# Reshaping a nanobody against a SnoaL-like protein from Raineyella

The site on this SnoaL-like domain-containing protein from Raineyella posed a mixed chemical problem. Its helices and loops presented acidic side chains alongside small residues and a histidine, while an arginine and a lysine lay near a strand-borne tryptophan. A binder had to cover nonpolar surface while accommodating charges of both signs.

Target sequence: MDISGDLSALFETYSTLLAEGDLDHLARLYVYPAMVIAPHARLVVADQDQTRRFFAGSLKGYAEKGIVASQPAVTWSDQPGRGVAAAYVTFTNLDAEGREVNQEHYCYQLVQIDGWWKIATITPLLA

Starting nanobody: QVQLVESGGGLVQAGGSLRLSCAASGFISINGAMYWYRQAPGKEREWVAAIQLKGGNTEYADSVKGRFTISRDNAKNTVYLQMNSLKPEDTAVYYCYVVNGRRYWGQGTQVTVSA

Co-folded model of the target and the binder:
Amino acid sequence: MDISGDLSALFETYSTLLAEGDLDHLARLYVYPAMVIAPHARLVVADQDQTRRFFAGSLKGYAEKGIVASQPAVTWSDQPGRGVAAAYVTFTNLDAEGREVNQEHYCYQLVQIDGWWKIATITPLLA
Amino acid sequence: QVQLVESGGGLVQAGGSLRLSCAASGFISINGAMYWYRQAPGKEREWVAAIQLKGGNTEYADSVKGRFTISRDNAKNTVYLQMNSLKPEDTAVYYCYVVNGRRYWGQGTQVTVSA
């Protein structure tokens, strides 16, 4: 009924897995193919290996900035049809002292596969 | 704080069955999921099965589909893994796992499948 709790749990899992470097589990949160859609890029993500490589790069960037944790907030969500959803998520990235380093904002499209919400489309939202 | 305790492991002949249990203590969100992983000697830990606590939807690794069944009893905060048609390659330490603010692992339970 209320997908807000389901999506919050998904993104809390997402952030925990990324912070701990569990890229195999993180890649299972996506359906394939998935797509990054942004003004400067339209990228097909064909399989779990491509997702793992993308996030390995993200972890390097976070390490360079001293980011060790990320806290998600689903700021908006909607389920326009059975098995499809959209969400805006803000990630607050934290250093080892728990101080905010920056924020990232995304729009996601999600699909439900065998009862499991999976990320299908990722749009980074620029400030 | 979550603690996970696995039980039910043992020695079994190929073709046999075992039922593993994972008792959780502490708070786990009903919107979360619980997982079984396994680690064979000399190999990386690998995902086996998952269950959503709300709704009971399941997901399985290809290597165990049709042979293993994950289930849960939310009143007891317990997840089960029914393992049928066991093969020697199923020999591993089986771990219960949950993501609930952080990753929590049980201590593991040994399953040994003899030829």

Residues are numbered sequentially along each chain, not by an antibody scheme. All structures and binding effects here were computed, and none was measured. Each mutant was compared with the parent, meaning the best design up to that point.

## 1. Positions 97 and 103

In this model, Y to R at position 97 with R to G at position 103 left the binder better at binding the target. Both lay in CDR3. R97 gave up the tyrosine's packing on target H25 and took over the salt bridges to target E20 and D22 from R103, whose replacement barely reached the surface. Framework Y37 switched its hydrogen bonding from target R28 to D22 and H25, while binder Y35 lost its bond to H25. The acidic patch may have been better served from position 97. Both substitutions were kept.

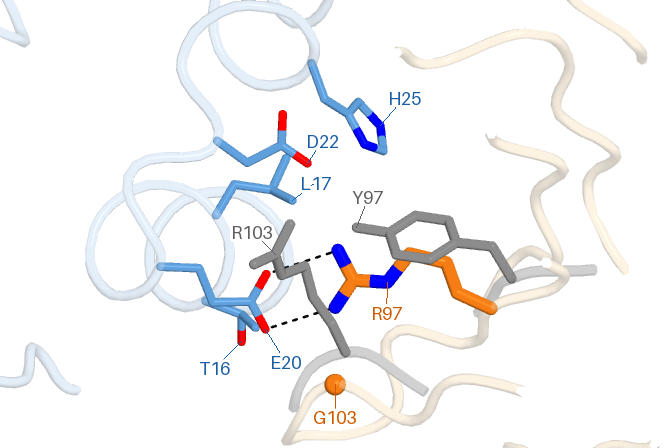
Y to R at position 97 and R to G at position 103 near target E20, D22 and H25, with old side chains gray, new ones orange and target residues blue. The close-ups each come from a single predicted structure, whose polar contacts are dashed; the text counts only contacts that most of the models share.

## 2. Positions 35 and 58

Y to I at position 35 with T to S at position 58 brought a large loss in predicted affinity. I35 in CDR1 still packed on target H25, and S58 in CDR2 kept the backbone hydrogen bond to target W116. The contacts did not explain the loss, though isoleucine may have covered the histidine less well than an aromatic ring.

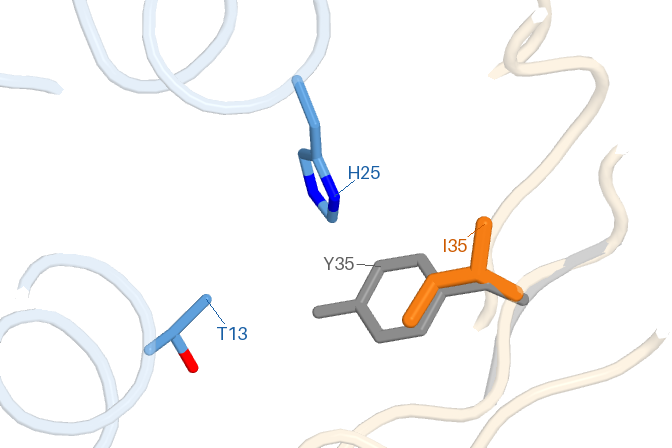
Y to I at position 35, with target T13 and H25.

## 3. Positions 35, 51 and 57

The next mutant combined Y to V at position 35, I to F at position 51 and N to G at position 57. Predicted binding was greatly diminished. V35 hardly reached target H25, and G57 in CDR2 lost the packing on target D114 and G115. Position 51 remained peripheral. The pose shifted and binder V99 left target T16, suggesting that the smaller side chains had removed support.

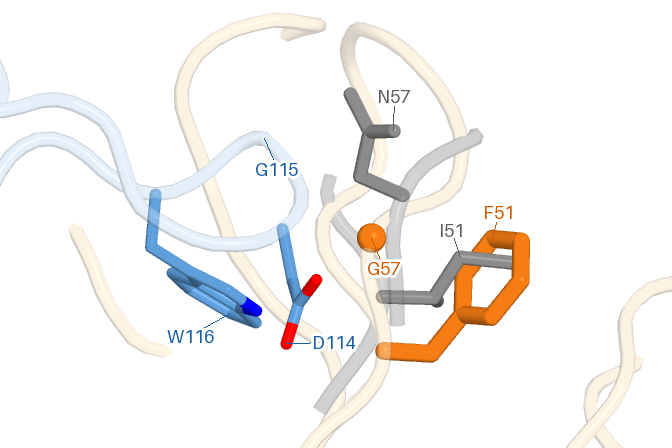
N to G at position 57 and I to F at position 51, with target D114, G115 and W116.

## 4. Position 99

With V to S at position 99, modelled binding appeared diminished. The CDR3 valine had packed on the target's helical T13 and T16, whereas serine only grazed T13. Binder Y37 and R97 also lost contacts with target D22. Valine's branched, nonpolar shape probably suited the threonine methyl groups and steadied neighbouring contacts.

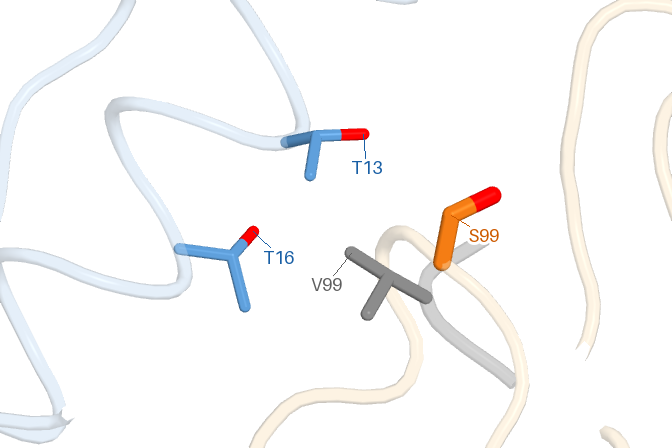
V to S at position 99, with target T13 and T16.

## 5. Position 59

E to R at position 59 was predicted to impair binding severely. The CDR2 glutamate had formed salt bridges with target R28 and K118 and packed on W116. The mutant could not be placed reliably on the target, plausibly because a bulky positive side chain now faced positive neighbours.

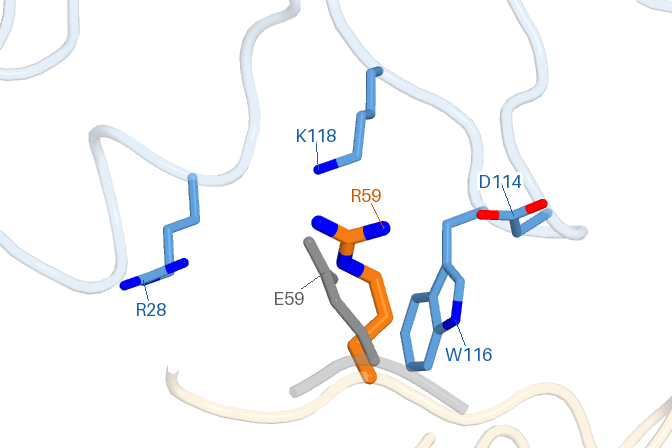
E to R at position 59, with target R28, W116 and K118.

## 6. Position 32

G to H at position 32 compared favourably with the parent in predicted binding. The CDR1 glycine had made no lasting contact. Histidine packed on target A9 and E12 and hydrogen-bonded to E12, apparently filling unused space with a suitably polar ring. Binder N31 gained a hydrogen bond to target D6, although R97 lost its bridge to target D22. This mutant became the parent.

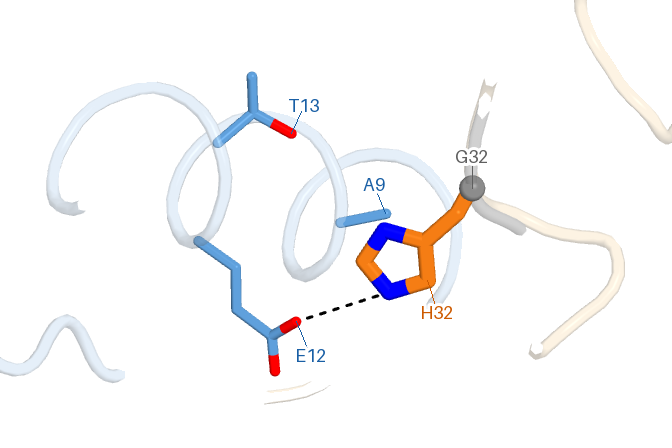
G to H at position 32, with target A9, E12 and T13.

## 7. Positions 32, 97 and 103

In the model, H to K at position 32, R to Y at position 97 and G to R at position 103 made a poorer binder. K32 traded target E12 for hydrogen bonds to T13 and the A9 backbone. The restored Y97 and R103 engaged target H25, E20 and D22 extensively, but binder Y37 lost its bond to D22 and binder E44 approached the like-charged target D24. A busier interface was not necessarily a better one.

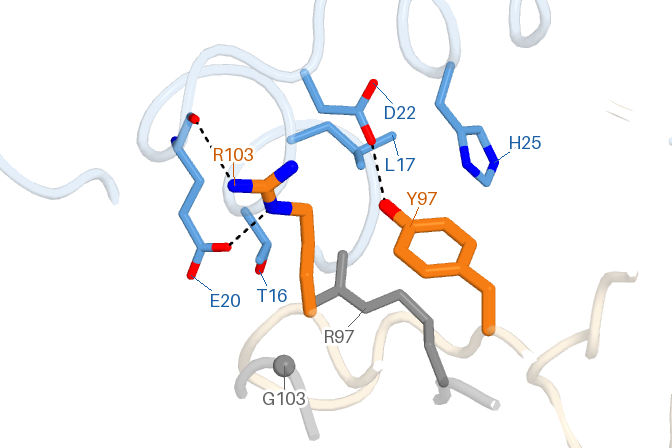
G to R at position 103 and R to Y at position 97, with target L17, E20, D22 and H25.

## 8. Positions 35 and 52

For Y to R at position 35 with Q to N at position 52, computed affinity fell sharply. R35 packed on and hydrogen-bonded to target H25. N52 in CDR2 preserved glutamine's hydrogen bond to the target's G115 backbone and its packing on W116. These contacts left the drop unexplained, although Y35 had again been replaced.

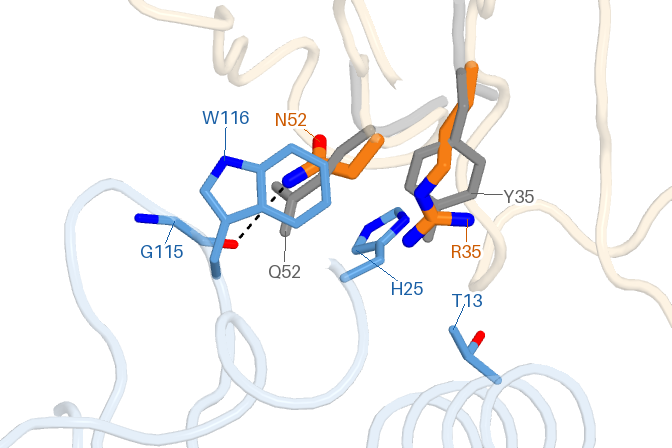
Q to N at position 52 and Y to R at position 35, with target H25, G115 and W116.

## 9. Positions 31, 52 and 59

Here N to F at position 31, Q to E at position 52 and E to R at position 59 were examined together. Predicted binding was much weaker, and no dependable pose emerged. In the parent, N31 had contacted target G5 and D6, and Q52 had bonded to the G115 backbone. R59 had been similarly damaging alone, so the other substitutions could not be judged.

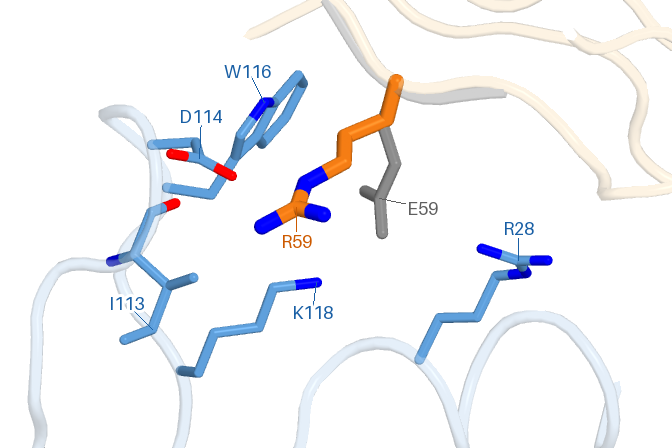
E to R at position 59, laid onto the parent's pose, with target R28, W116 and K118.

## 10. Position 52

In the presence of Q to I at position 52, predicted binding declined. Isoleucine still packed on target W116 but could not hydrogen-bond to the G115 backbone. A new bond from binder N57 to the target's D114 backbone apparently did not compensate.

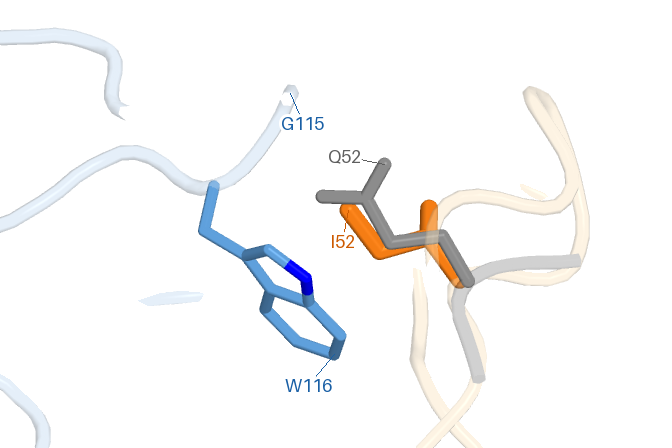
Q to I at position 52, with target G115 and W116.

## 11. Positions 29, 53 and 55

S to D at position 29, L to R at position 53 and G to Y at position 55 together improved modelled binding. None of the old residues had held a steady contact, nor did D29 or R53. Y55 in CDR2 packed on and hydrogen-bonded to target D6, which binder N31 released. The tyrosine was the likeliest contributor, but it was never tested alone. All three were carried forward.

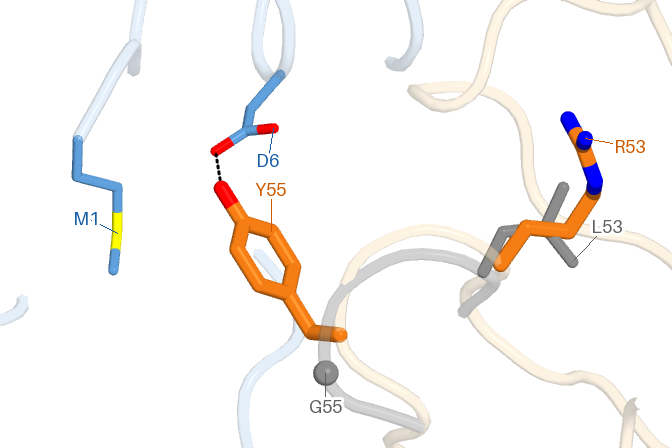
G to Y at position 55 and L to R at position 53, with target M1 and D6.

## 12. Positions 33 and 97

A to W at position 33 with R to K at position 97 ranked below the parent in predicted binding. K97 retained the salt bridge to target E20. W33 in CDR1 extended alanine's packing on target W116 to L10 and T13, but binder H32 and V99 lost packing on target E12 and T13, respectively. The large ring may have crowded its neighbours off the helix.

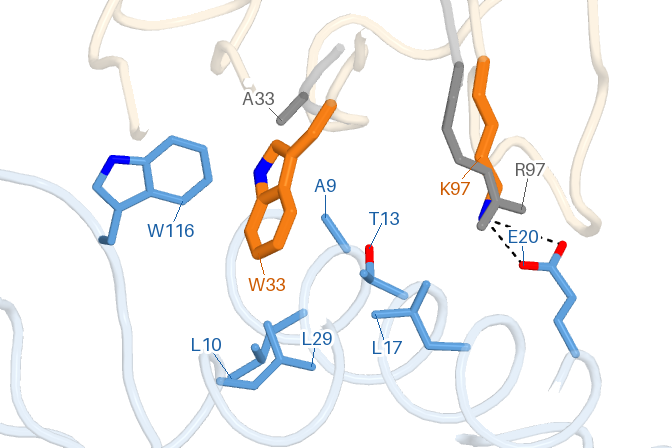
A to W at position 33 and R to K at position 97, with target L10, T13, E20 and W116.

## 13. Position 59

In this model, E to Y at position 59 left a far poorer binder with no convincing pose. Tyrosine lacked the charge to pair with target R28 and K118, and its bulk may have been hard to fit beside W116.

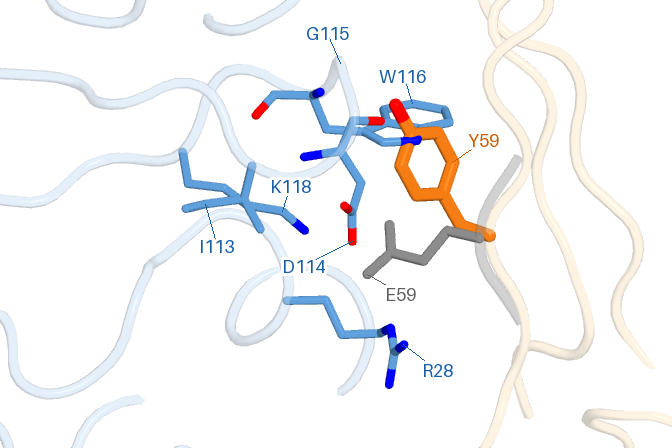
E to Y at position 59, laid onto the parent's pose, with target R28, W116 and K118.

## 14. Position 57

N to K at position 57 gave essentially no change in predicted affinity. Lysine kept the packing on target W116 and also touched G115, but its charge found no partner. The parent was retained.

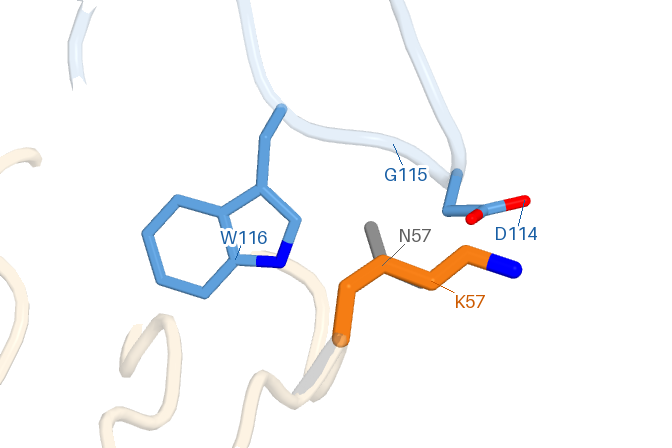
N to K at position 57, with target D114, G115 and W116.

## 15. Positions 35, 51 and 100

This mutant carried Y to V at position 35, I to P at position 51 and N to S at position 100. Computed binding was greatly reduced and the pose was uncertain. I51 and N100 had only brushed the target, whereas Y35 had packed on its H25. Losing that ring, or distorting the CDR2 backbone with proline, could have been responsible.

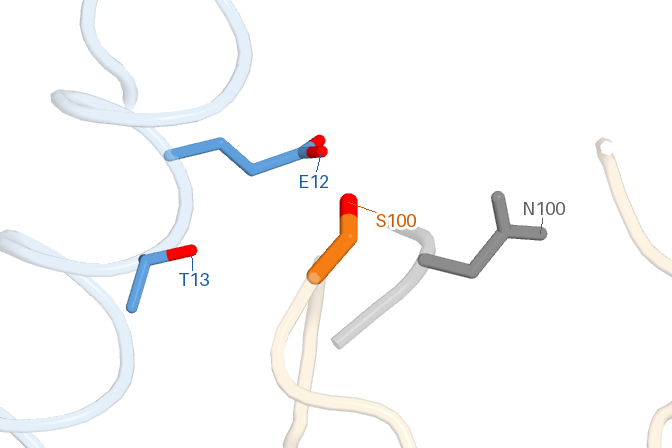
N to S at position 100, laid onto the parent's pose, with target E12 and T13.

## 16. Position 58

With T to E at position 58, predicted binding appeared unaffected, and threonine stayed. The hydrogen bond to target W116 came from the binder's backbone and survived. This tolerance suggested that position 35 had caused the loss in mutant 2.

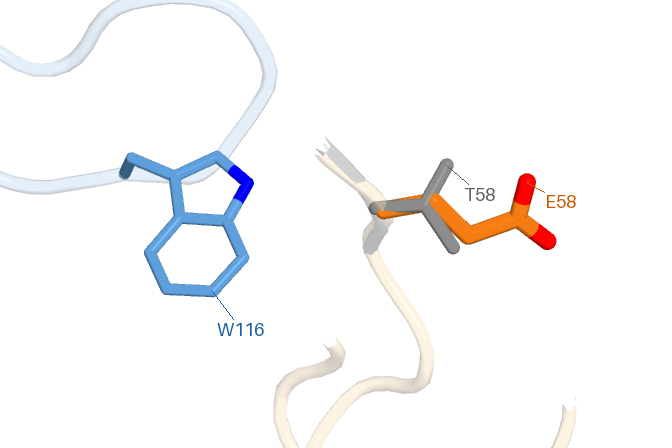
T to E at position 58, with target W116.

## 17. Position 59

E to L at position 59 was predicted to impair binding. Leucine preserved the packing on target W116 but lost the salt bridges to R28 and K118. The penalty was milder than with arginine or tyrosine, suggesting that both charge and fit mattered.

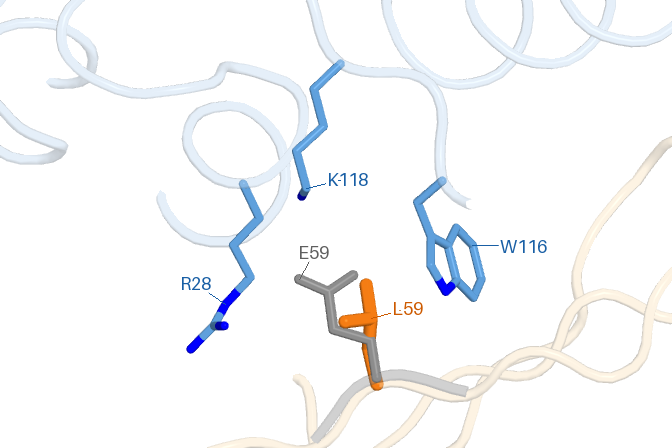
E to L at position 59, with target R28, W116 and K118.

## 18. Positions 32, 59 and 99

H to Y at position 32, E to G at position 59 and V to P at position 99 fell short of the parent in predicted binding. Y32 kept its packing but lost the hydrogen bond to target E12, and G59 forfeited the salt bridges. P99 still packed on target T13 and T16. New CDR3 bonds to target T13, T16, E20 and D22 apparently did not offset the losses.

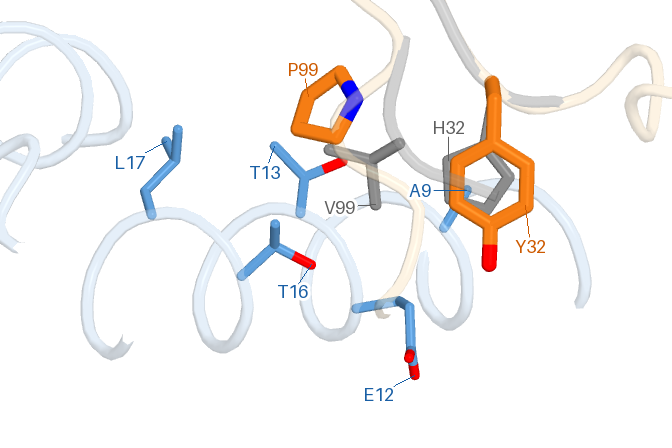
V to P at position 99 and H to Y at position 32, with target A9, E12, T13 and T16.

## What this target wants from a binder

The best design was mutant 11, which also carried the substitutions of mutants 1 and 6. It was predicted to bind far better than the starting nanobody, with a confidently modelled interface.

Final sequence: QVQLVESGGGLVQAGGSLRLSCAASGFIDINHAMYWYRQAPGKEREWVAAIQRKYGNTEYADSVKGRFTISRDNAKNTVYLQMNSLKPEDTAVYYCRVVNGRGYWGQGTQVTVSA

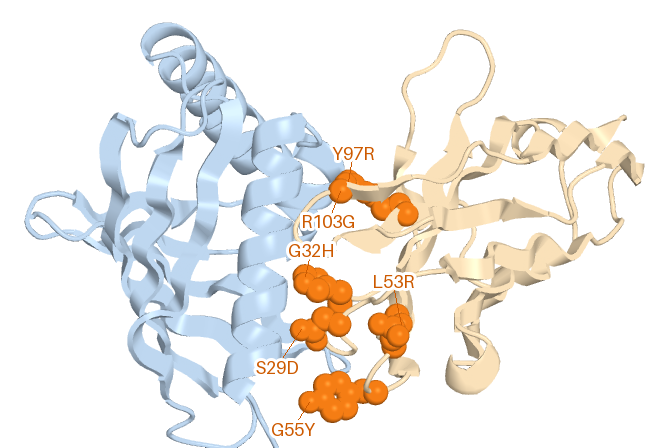
The final complex, with the target pale blue, the binder pale orange and side chains that differ from the start as orange spheres.

Around target W116, the predictions favored an acidic binder residue at 59 to pair with target R28 and K118, and a glutamine at 52 to bond to the G115 backbone. Along the target's helix, they favored histidine at 32 against A9 and E12, and nonpolar valine at 99 against T13 and T16. The preferred design also set R97, accompanied by G103, against target E20, placed Y55 beside target D6, and held target H25 with Y35 and Y37. Binder positions 57 and 58 tolerated the single substitutions tried.

The predictions argued against replacing E59, especially with arginine or tyrosine, and against isoleucine at 52 or serine at 99. Every mutant lacking Y35 fared far worse, and the one with tryptophan at 33 also lost ground, though neither change was tested alone. Added contacts tended to help only when these existing anchors were preserved.